Scientist: What surface of the target does this binder cover?

Colleague: A mostly helical patch on bacterial UDP-N-acetylmuramate–alanine ligase, an enzyme of cell wall synthesis. It mixes small and hydrophobic side chains with several charged ones. The structures and binding effects described here may be plausible, but all are computed, not measured.

Scientist: The target sequence is: MTEPADILLFSYGTLQLESVQLSSFGRLLDGEDDAMTGYRKDMVEITDPDVLRRSGERFHPLVVPSGTAADEVPGKVFRITARELAAADAYEVSDYKRVEVTLKSGRRAFVYVKA

The starting minibinder, 64 residues long, is: MSRRERRRRRIRDIRRLRDAFEEHVQFLMARYGGDLRRLRRKLEFAASVFLDALAERIEALKAA

The two are predicted to dock like this:
Amino acid sequence: MTEPADILLFSYGTLQLESVQLSSFGRLLDGEDDAMTGYRKDMVEITDPDVLRRSGERFHPLVVPSGTAADEVPGKVFRITARELAAADAYEVSDYKRVEVTLKSGRRAFVYVKA
Amino acid sequence: MSRRERRRRRIRDIRRLRDAFEEHVQFLMARYGGDLRRLRRKLEFAASVFLDALAERIEALKAA
Repeated sequence: MTEPADILLFSYGTLQLESVQLSSFGRLLDGEDDAMTGYRKDMVEITDPDVLRRSGERFHPLVVPSGTAADEVPGKVFRITARELAAADAYEVSDYKRVEVTLKSGRRAFVYVKA
Repeated sequence: MSRRERRRRRIRDIRRLRDAFEEHVQFLMARYGGDLRRLRRKLEFAASVFLDALAERIEALKAA
């Protein structure tokens, strides 16, 4: 069944990875370069000791409003279906929420930011 | 493309899907190992995506 892929999702993080796309969506996505304006990318420390011991990762990225309109966070925008948007929600950890933003290109896209 | 060559490509596609699923499972175990209810839910969802994607690749073989 082919659903229309009319939803735009912007990723500045791991959803750009082909392995993540395959495991999350079962297919590779076509992405175009774009950017979020007025945001900066922070690396947030992972403080749960069990997660740190198991993963070895100390930080993960998130974006926050920077207060400076010229700031940009580069990434890729993908066309996805409504089913795939639900899969992206399931992939993202509870520390994120989905919002809609206007990208540098003028396109309206969903993105996951700090909850 | 020959029949043998098409078969090899299909095997590579399935192997790539498997490798992605394995990597995802290891990530989920590392990330959510301290919350077994959530880990189970995340693993169940990941497995459903994998099985659906695998079934699609098998159906594509039958249609060829």

How do the two meet?

Colleague: Through two binder helices. On the first, Ala20 and His24 lie against the target's Ser23, Ala30 meets its Arg54, and Arg16 and Arg31 pair with its Glu18 and Asp95. On the second, Phe45 covers the target's Ala87 and Ala90, and Val49 meets its Phe25.

Scientist: The first trial mutates the binder's glycine 34 to tyrosine. What happens?

Colleague: It scores below the starting design, which remains the current lead. Gly34 sits in a loop, just grazing the target's Arg54, and the variant has no reliable placement. The loop may need glycine's flexibility or lack room for a ring.

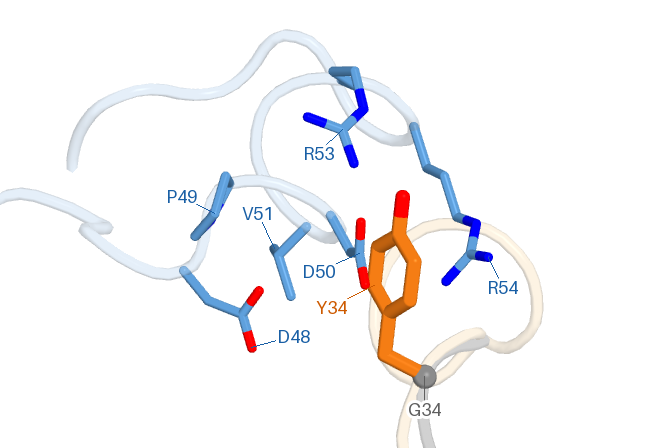
Glycine 34 to tyrosine, with the old residue gray, the new one orange, and target residues including Val51 and Arg54 blue. Each close-up shows one of several predicted models, with close polar atoms joined by dashes; the text follows the consensus of the predictions, so the two can differ.

Scientist: What about phenylalanine 21 to tryptophan, phenylalanine 45 to glutamate and arginine 57 to alanine?

Colleague: Predicted affinity is lower than the lead's, and the binding geometry is uncertain. Glutamate puts a charge where Phe45 covered two target alanines, alanine cannot make Arg57's hydrogen bond to the target's Gly26 backbone, and tryptophan enlarges a marginal contact with its Ser23. Any of these could contribute.

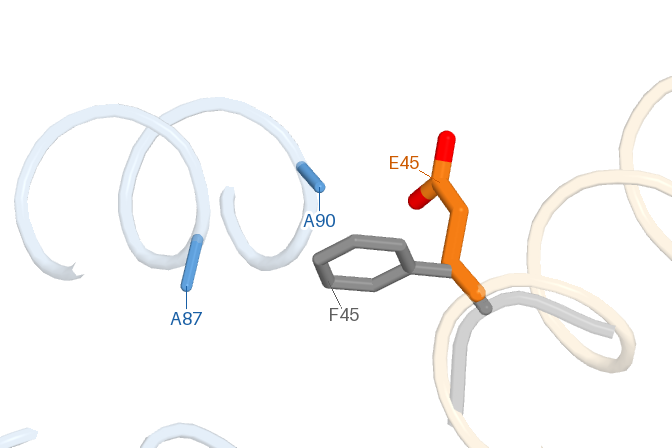
Phenylalanine 45 to glutamate, beside target Ala87 and Ala90.

Scientist: And arginine 16 to methionine, phenylalanine 21 to valine and phenylalanine 45 to valine?

Colleague: The set is computed to be unfavorable, with no dependable pose. Methionine lacks the charge that paired with the target's Glu18, and both valines offer less nonpolar surface than the rings they replace. The effects can't be separated.

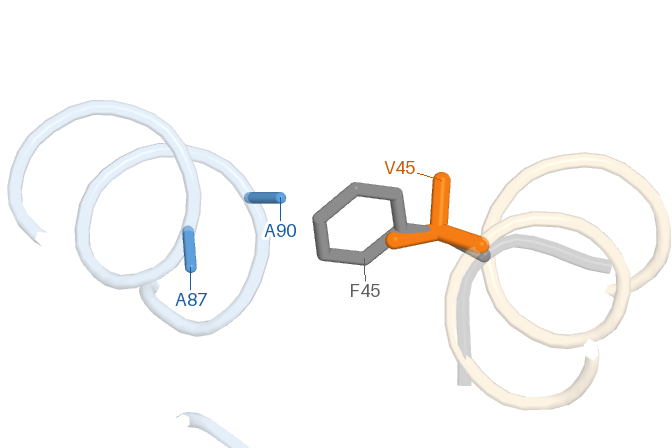
Phenylalanine 45 to valine, near target Ala87 and Ala90.

Scientist: Next come alanine 46 to isoleucine, aspartate 52 to glutamate and lysine 62 to arginine.

Colleague: Predicted affinity is far higher, and all three second-helix mutations pass into the current lead. Glu52 forms a salt bridge with the target's Arg83, plausibly because it reaches one carbon farther than aspartate. Ile46 brushes the target's Ser23 and Tyr91, where alanine had no steady contact. Position 62 makes none before or after.

Elsewhere, His24 gains a hydrogen bond to the target's Tyr91, and Arg38 meets its Ser94 and takes over from Arg31 at its Asp95. Lys42 and Phe45 lose their contacts with target Ala90. No single mutation can take the credit.

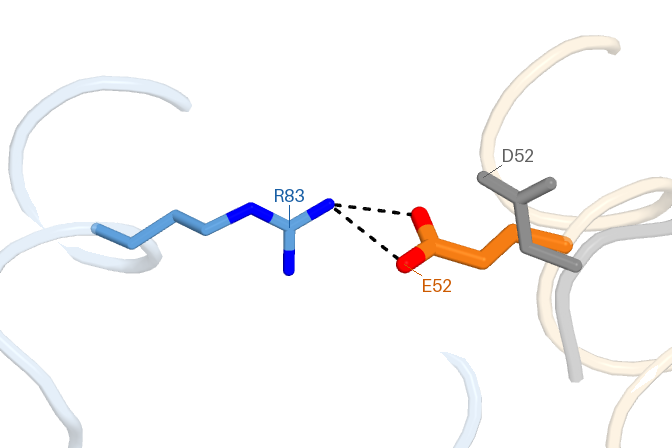
Aspartate 52 to glutamate, with target Arg83.

Scientist: What does glutamate 23 to methionine do?

Colleague: It scores level with the current lead and isn't kept. A hydrogen bond from the first helix to the target's Ser19 becomes a glancing touch, suggesting that this bond adds little.

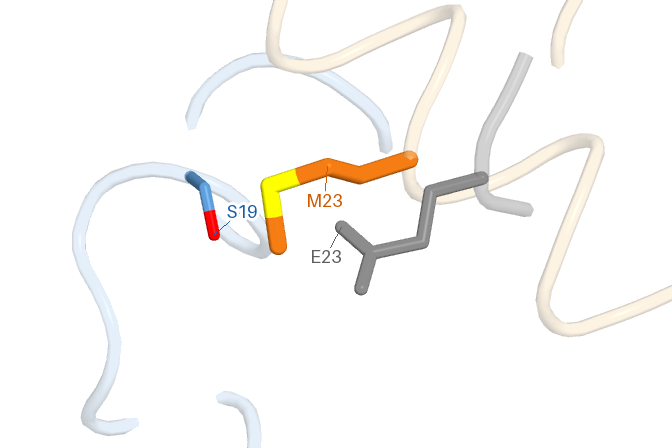
Glutamate 23 to methionine, beside target Ser19.

Scientist: And histidine 24 to phenylalanine?

Colleague: That is predicted to destabilize the complex greatly, leaving no trustworthy pose. His24 rests on the target's Ser23 and hydrogen bonds to both it and Tyr91. Phenylalanine keeps a ring but has no nitrogens to bond with those residues, so the polar interactions probably matter.

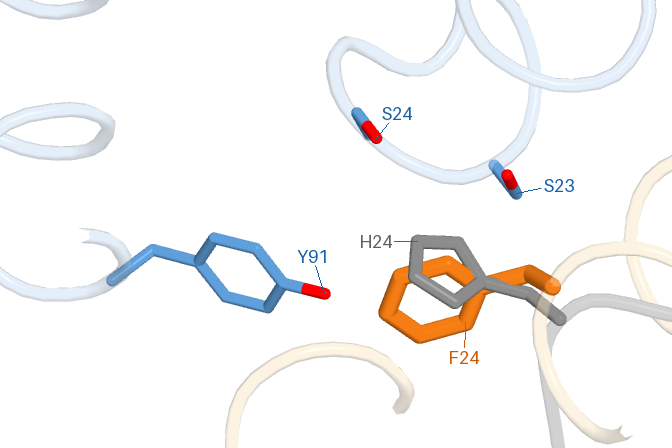
Histidine 24 to phenylalanine, among target Ser23, Ser24 and Tyr91.

Scientist: How does alanine 30 to isoleucine fare?

Colleague: Predicted affinity is about the same, so the lead keeps alanine. The larger side chain still lies against the target's Arg54 and also reaches its Ser55, but the added contact brings no evident benefit.

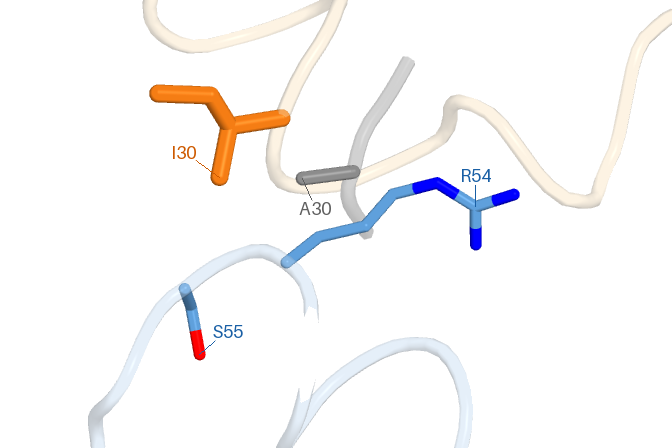
Alanine 30 to isoleucine, with target Arg54 and Ser55.

Scientist: What about leucine 17 to phenylalanine, alanine 20 to glutamine and phenylalanine 45 to tyrosine?

Colleague: The variant scores far below the current lead and sits differently on the target. Position 17 moves from the target's Leu22 to Met43, position 20 from Ser19 and Leu22 to Phe59, and position 45 from Ala87 and Tyr91 to Thr14 and Glu57. All three side chains grow, so the original fit may no longer accommodate them.

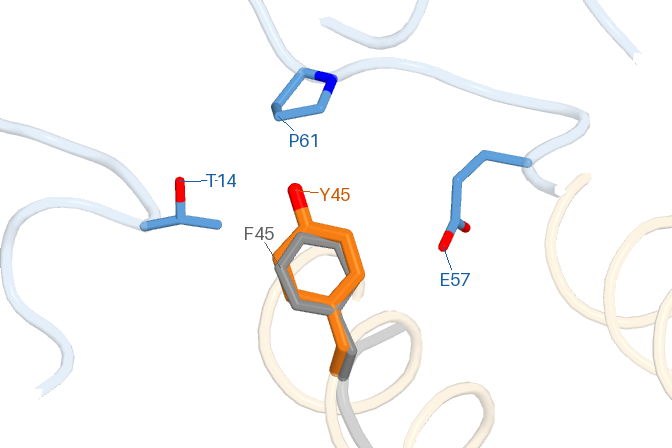
Phenylalanine 45 to tyrosine, with target Thr14, Glu57 and Pro61.

Scientist: And alanine 20 to glycine, histidine 24 to phenylalanine and leucine 36 to serine?

Colleague: Together they are computed to be highly unfavorable, with no clear placement. Phe24 was already very costly alone. Glycine also removes the methyl group facing the target's Ser19 and Leu22, while Leu36 had no stable target contact. Whether those two add harm is unclear.

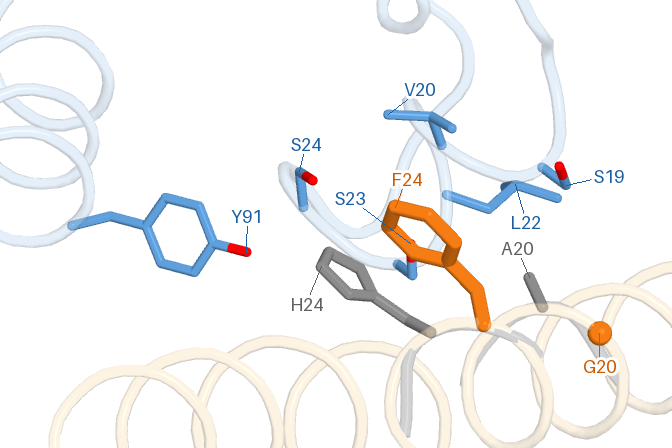
Histidine 24 to phenylalanine and alanine 20 to glycine, near target Ser19, Leu22, Ser23 and Tyr91.

Scientist: What happens with phenylalanine 45 to isoleucine?

Colleague: It is predicted to stabilize the complex, and this variant becomes the current lead. The ring lay against the target's Ala87 and Tyr91, whereas isoleucine meets Ala90 and Tyr91. The binder's His24 and Ile46 now press against that tyrosine too, and Arg41 hydrogen bonds to its backbone, though Glu23 loses its bond to target Ser19. The smaller, branched side chain seems to let both helices settle around Tyr91.

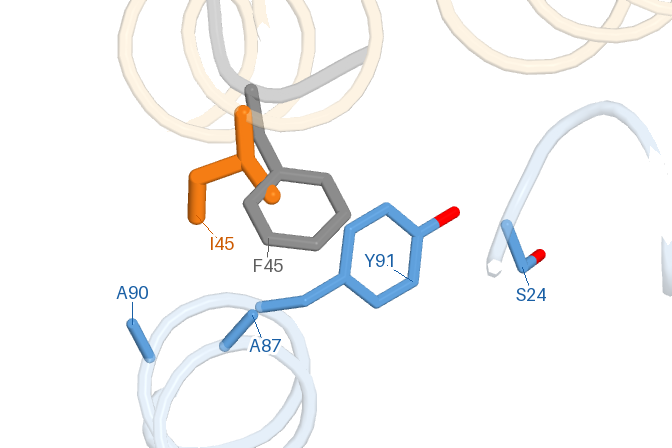
Phenylalanine 45 to isoleucine, among target Ser24, Ala87, Ala90 and Tyr91.

Scientist: And leucine 17 to proline?

Colleague: Predicted affinity is far lower. Contact with the target's Leu22 disappears, and Ala53 and Arg57 let go of its Gly26. New contacts with its Ser19, Ser23 and Ser94 don't compensate. Proline lacks the backbone hydrogen that a helix uses for bonding, so it probably distorts the first helix.

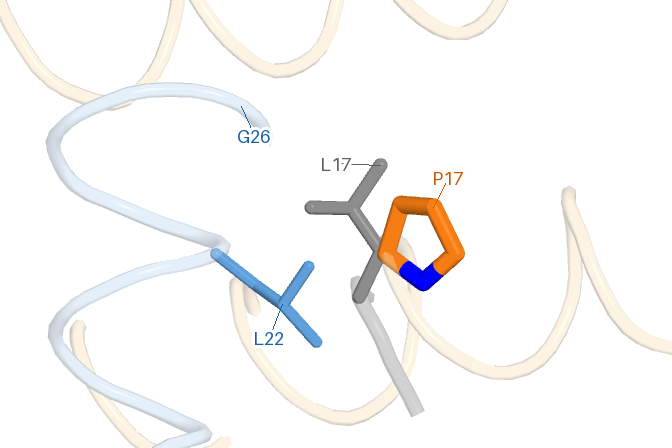
Leucine 17 to proline, near target Leu22 and Gly26.

Scientist: How about arginine 16 to alanine?

Colleague: It is computed to be roughly neutral, and the lead keeps arginine. The salt bridge to the target's Glu18 goes, and only a faint contact with its Leu22 remains. Perhaps the bridge is worth little because water solvates both charges well.

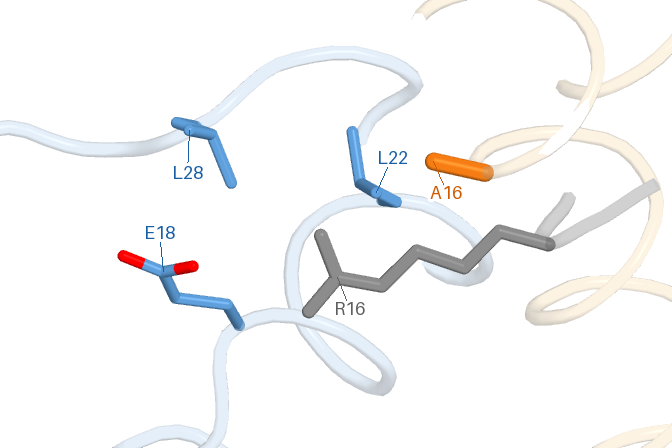
Arginine 16 to alanine, with target Glu18, Leu22 and Leu28.

Scientist: The next trial combines alanine 30 to arginine, lysine 42 to glutamate and isoleucine 45 to arginine.

Colleague: It scores far below the current lead and can't be placed reliably. Lys42 lay against the target's Tyr91, bonded to its backbone and paired with Asp95, which glutamate would likely repel. Arg30 would face the target's like-charged Arg54, and Arg45 would bring charge into a nonpolar contact. Each is a plausible cause.

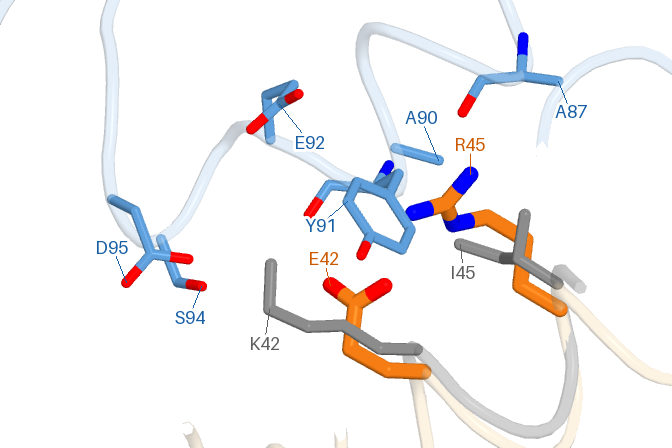
Isoleucine 45 to arginine and lysine 42 to glutamate, near target Ala90, Tyr91 and Asp95.

Scientist: What of arginine 16 to leucine, alanine 30 to aspartate and valine 49 to proline?

Colleague: They are predicted to destabilize the complex severely, and no convincing pose emerges. Val49 sat against the target's Ser24 and Phe25, and proline there could kink the second helix. Positions 16 and 30, facing the target's Glu18 and Arg54, each tolerated a different substitution, so proline is the main suspect, though it isn't isolated.

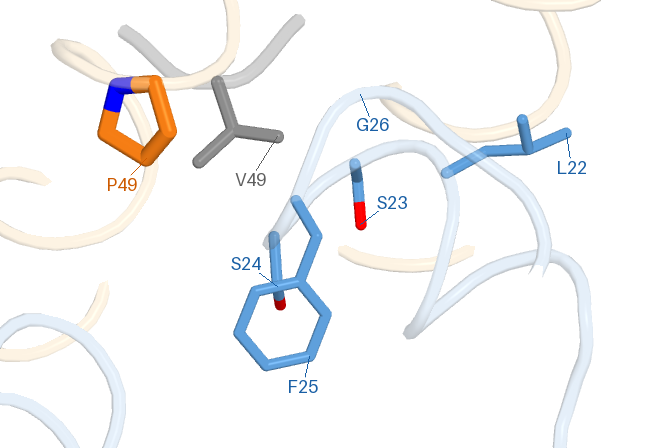
Valine 49 to proline, beside target Ser24, Phe25 and Gly26.

Scientist: And phenylalanine 27 to isoleucine?

Colleague: Predicted affinity is much lower, even though Phe27, on the first helix, had no steady target contact. Ile27 skims the target's Leu17, Ser19 and Val20, and the binder's Glu23 and His24 gain contacts in that stretch. Meanwhile Arg38, Ile45 and Glu52 lose the target's Ser94, Ala90 and Arg83, respectively. The ring may support the arrangement of the binder's own helices.

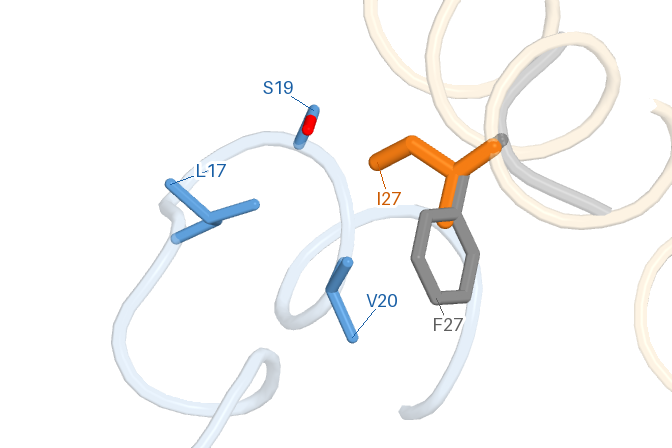
Phenylalanine 27 to isoleucine, with target Leu17, Ser19 and Val20.

Scientist: What about arginine 16 to tyrosine, tyrosine 32 to histidine and arginine 57 to threonine?

Colleague: That combination is computed to be very unfavorable, with the pose unresolved. Tyr16 can't form the salt bridge to the target's Glu18, although alanine showed that bridge to be dispensable. Threonine is probably too short to bond with the target's Gly26, and Tyr32 only grazed its Asp95. The contacts don't single out a cause.

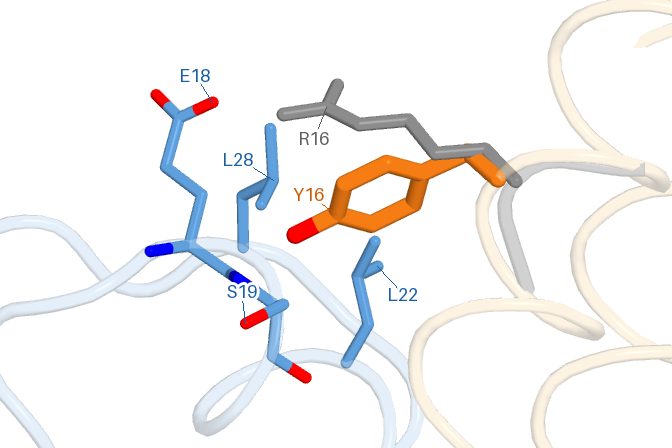
Arginine 16 to tyrosine, near target Glu18, Ser19, Leu22 and Leu28.

Scientist: And alanine 20 to glycine, histidine 24 to asparagine and isoleucine 45 to phenylalanine?

Colleague: This scores far below the current lead, without a credible placement. Phe45 undoes an earlier gain, but it allowed a defined pose before, so the others probably contribute. Asparagine is polar yet may not span the target's Ser23 and Tyr91 as histidine does, and glycine tends to weaken helices.

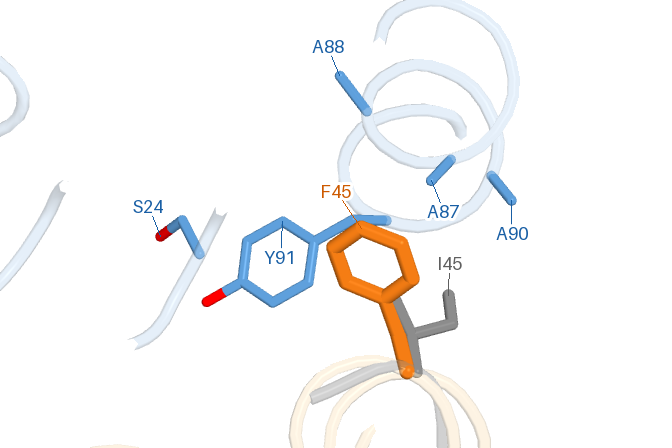
Isoleucine 45 to phenylalanine, among target Ala87, Ala90 and Tyr91.

Scientist: How does histidine 24 to leucine fare?

Colleague: Predicted affinity is far lower, and the binder's position becomes uncertain. Leucine suits a helix and offers nonpolar surface, but cannot hydrogen bond to the target's Ser23 or Tyr91. As with phenylalanine, bulk alone appears insufficient.

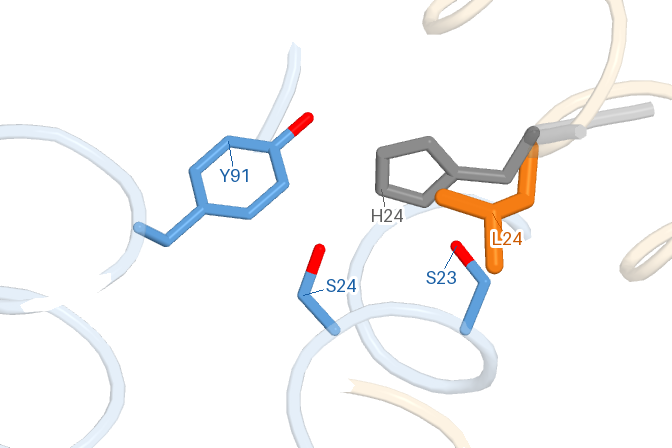
Histidine 24 to leucine, with target Ser23, Ser24 and Tyr91.

Scientist: What about isoleucine 45 to phenylalanine, isoleucine 46 to alanine and glutamate 52 to aspartate?

Colleague: Restoring those starting residues is predicted to destabilize the complex greatly. Phe45 returns to the target's Ala87 and Ala90, positions 24, 45 and 46 all lose its Tyr91, and Asp52 makes no bridge to its Arg83. Leu17 also leaves target Leu22. Renewed contacts from Arg31 to target Val93 and from Lys42 to target Ala90 don't make up for it. This supports the three replaced residues as a group.

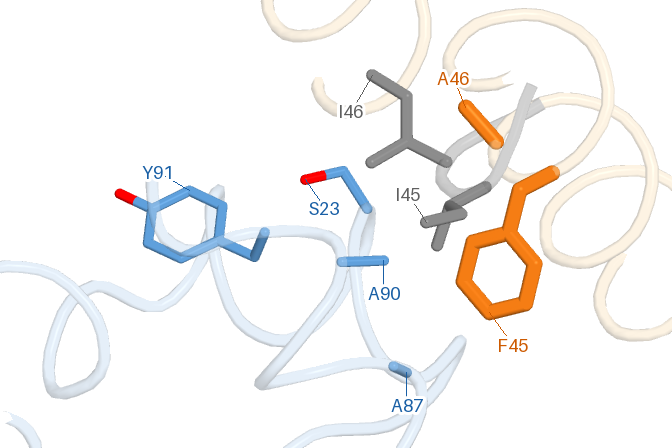
Isoleucine 45 to phenylalanine and isoleucine 46 to alanine, near target Ser23, Ala87, Ala90 and Tyr91.

Scientist: Which design comes out best overall?

Colleague: The one carrying phenylalanine 45 to isoleucine, alanine 46 to isoleucine, aspartate 52 to glutamate and lysine 62 to arginine. Its predicted affinity is far higher than the starting design's, and its interface is modelled with confidence.

Its sequence is: MSRRERRRRRIRDIRRLRDAFEEHVQFLMARYGGDLRRLRRKLEIIASVFLEALAERIEALRAA

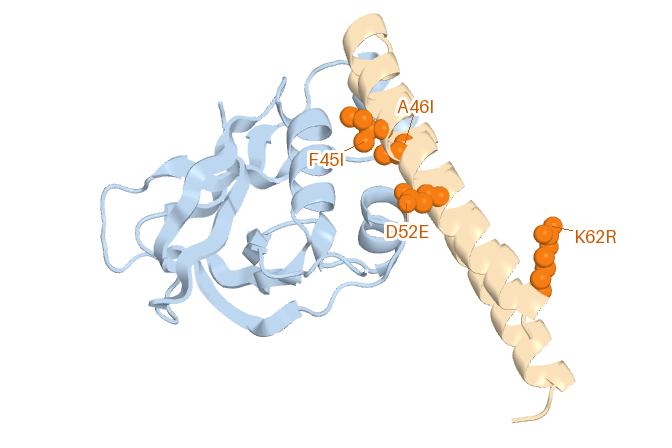
The whole final complex, with the target pale blue, the binder pale orange, and side chains that differ from the start as orange spheres.

Scientist: So what does this target want from a binder?

Colleague: The predictions favor a close fit around the target's Tyr91. That means histidine at binder position 24, hydrogen bonding to it and to Ser23, and a branched hydrophobic residue at 45, where isoleucine scores above phenylalanine. They also favor Ile46 beside that tyrosine and Glu52 reaching the target's Arg83, though the evidence for those two is joint. Around this center, the best design has positive Arg38 and Lys42 facing the target's Asp95, and nonpolar Leu17, Ala20 and Val49 against the stretch containing its Leu22 and Phe25.

The predictions argue against proline in the helices, nonpolar replacements for His24, and trading Phe27 for isoleucine. Charge at 45 and reversed charge at 42 also look unfavorable, but appear only in combinations. The single mutations at 16, 23 and 30 change little, so those positions seem to offer the most freedom.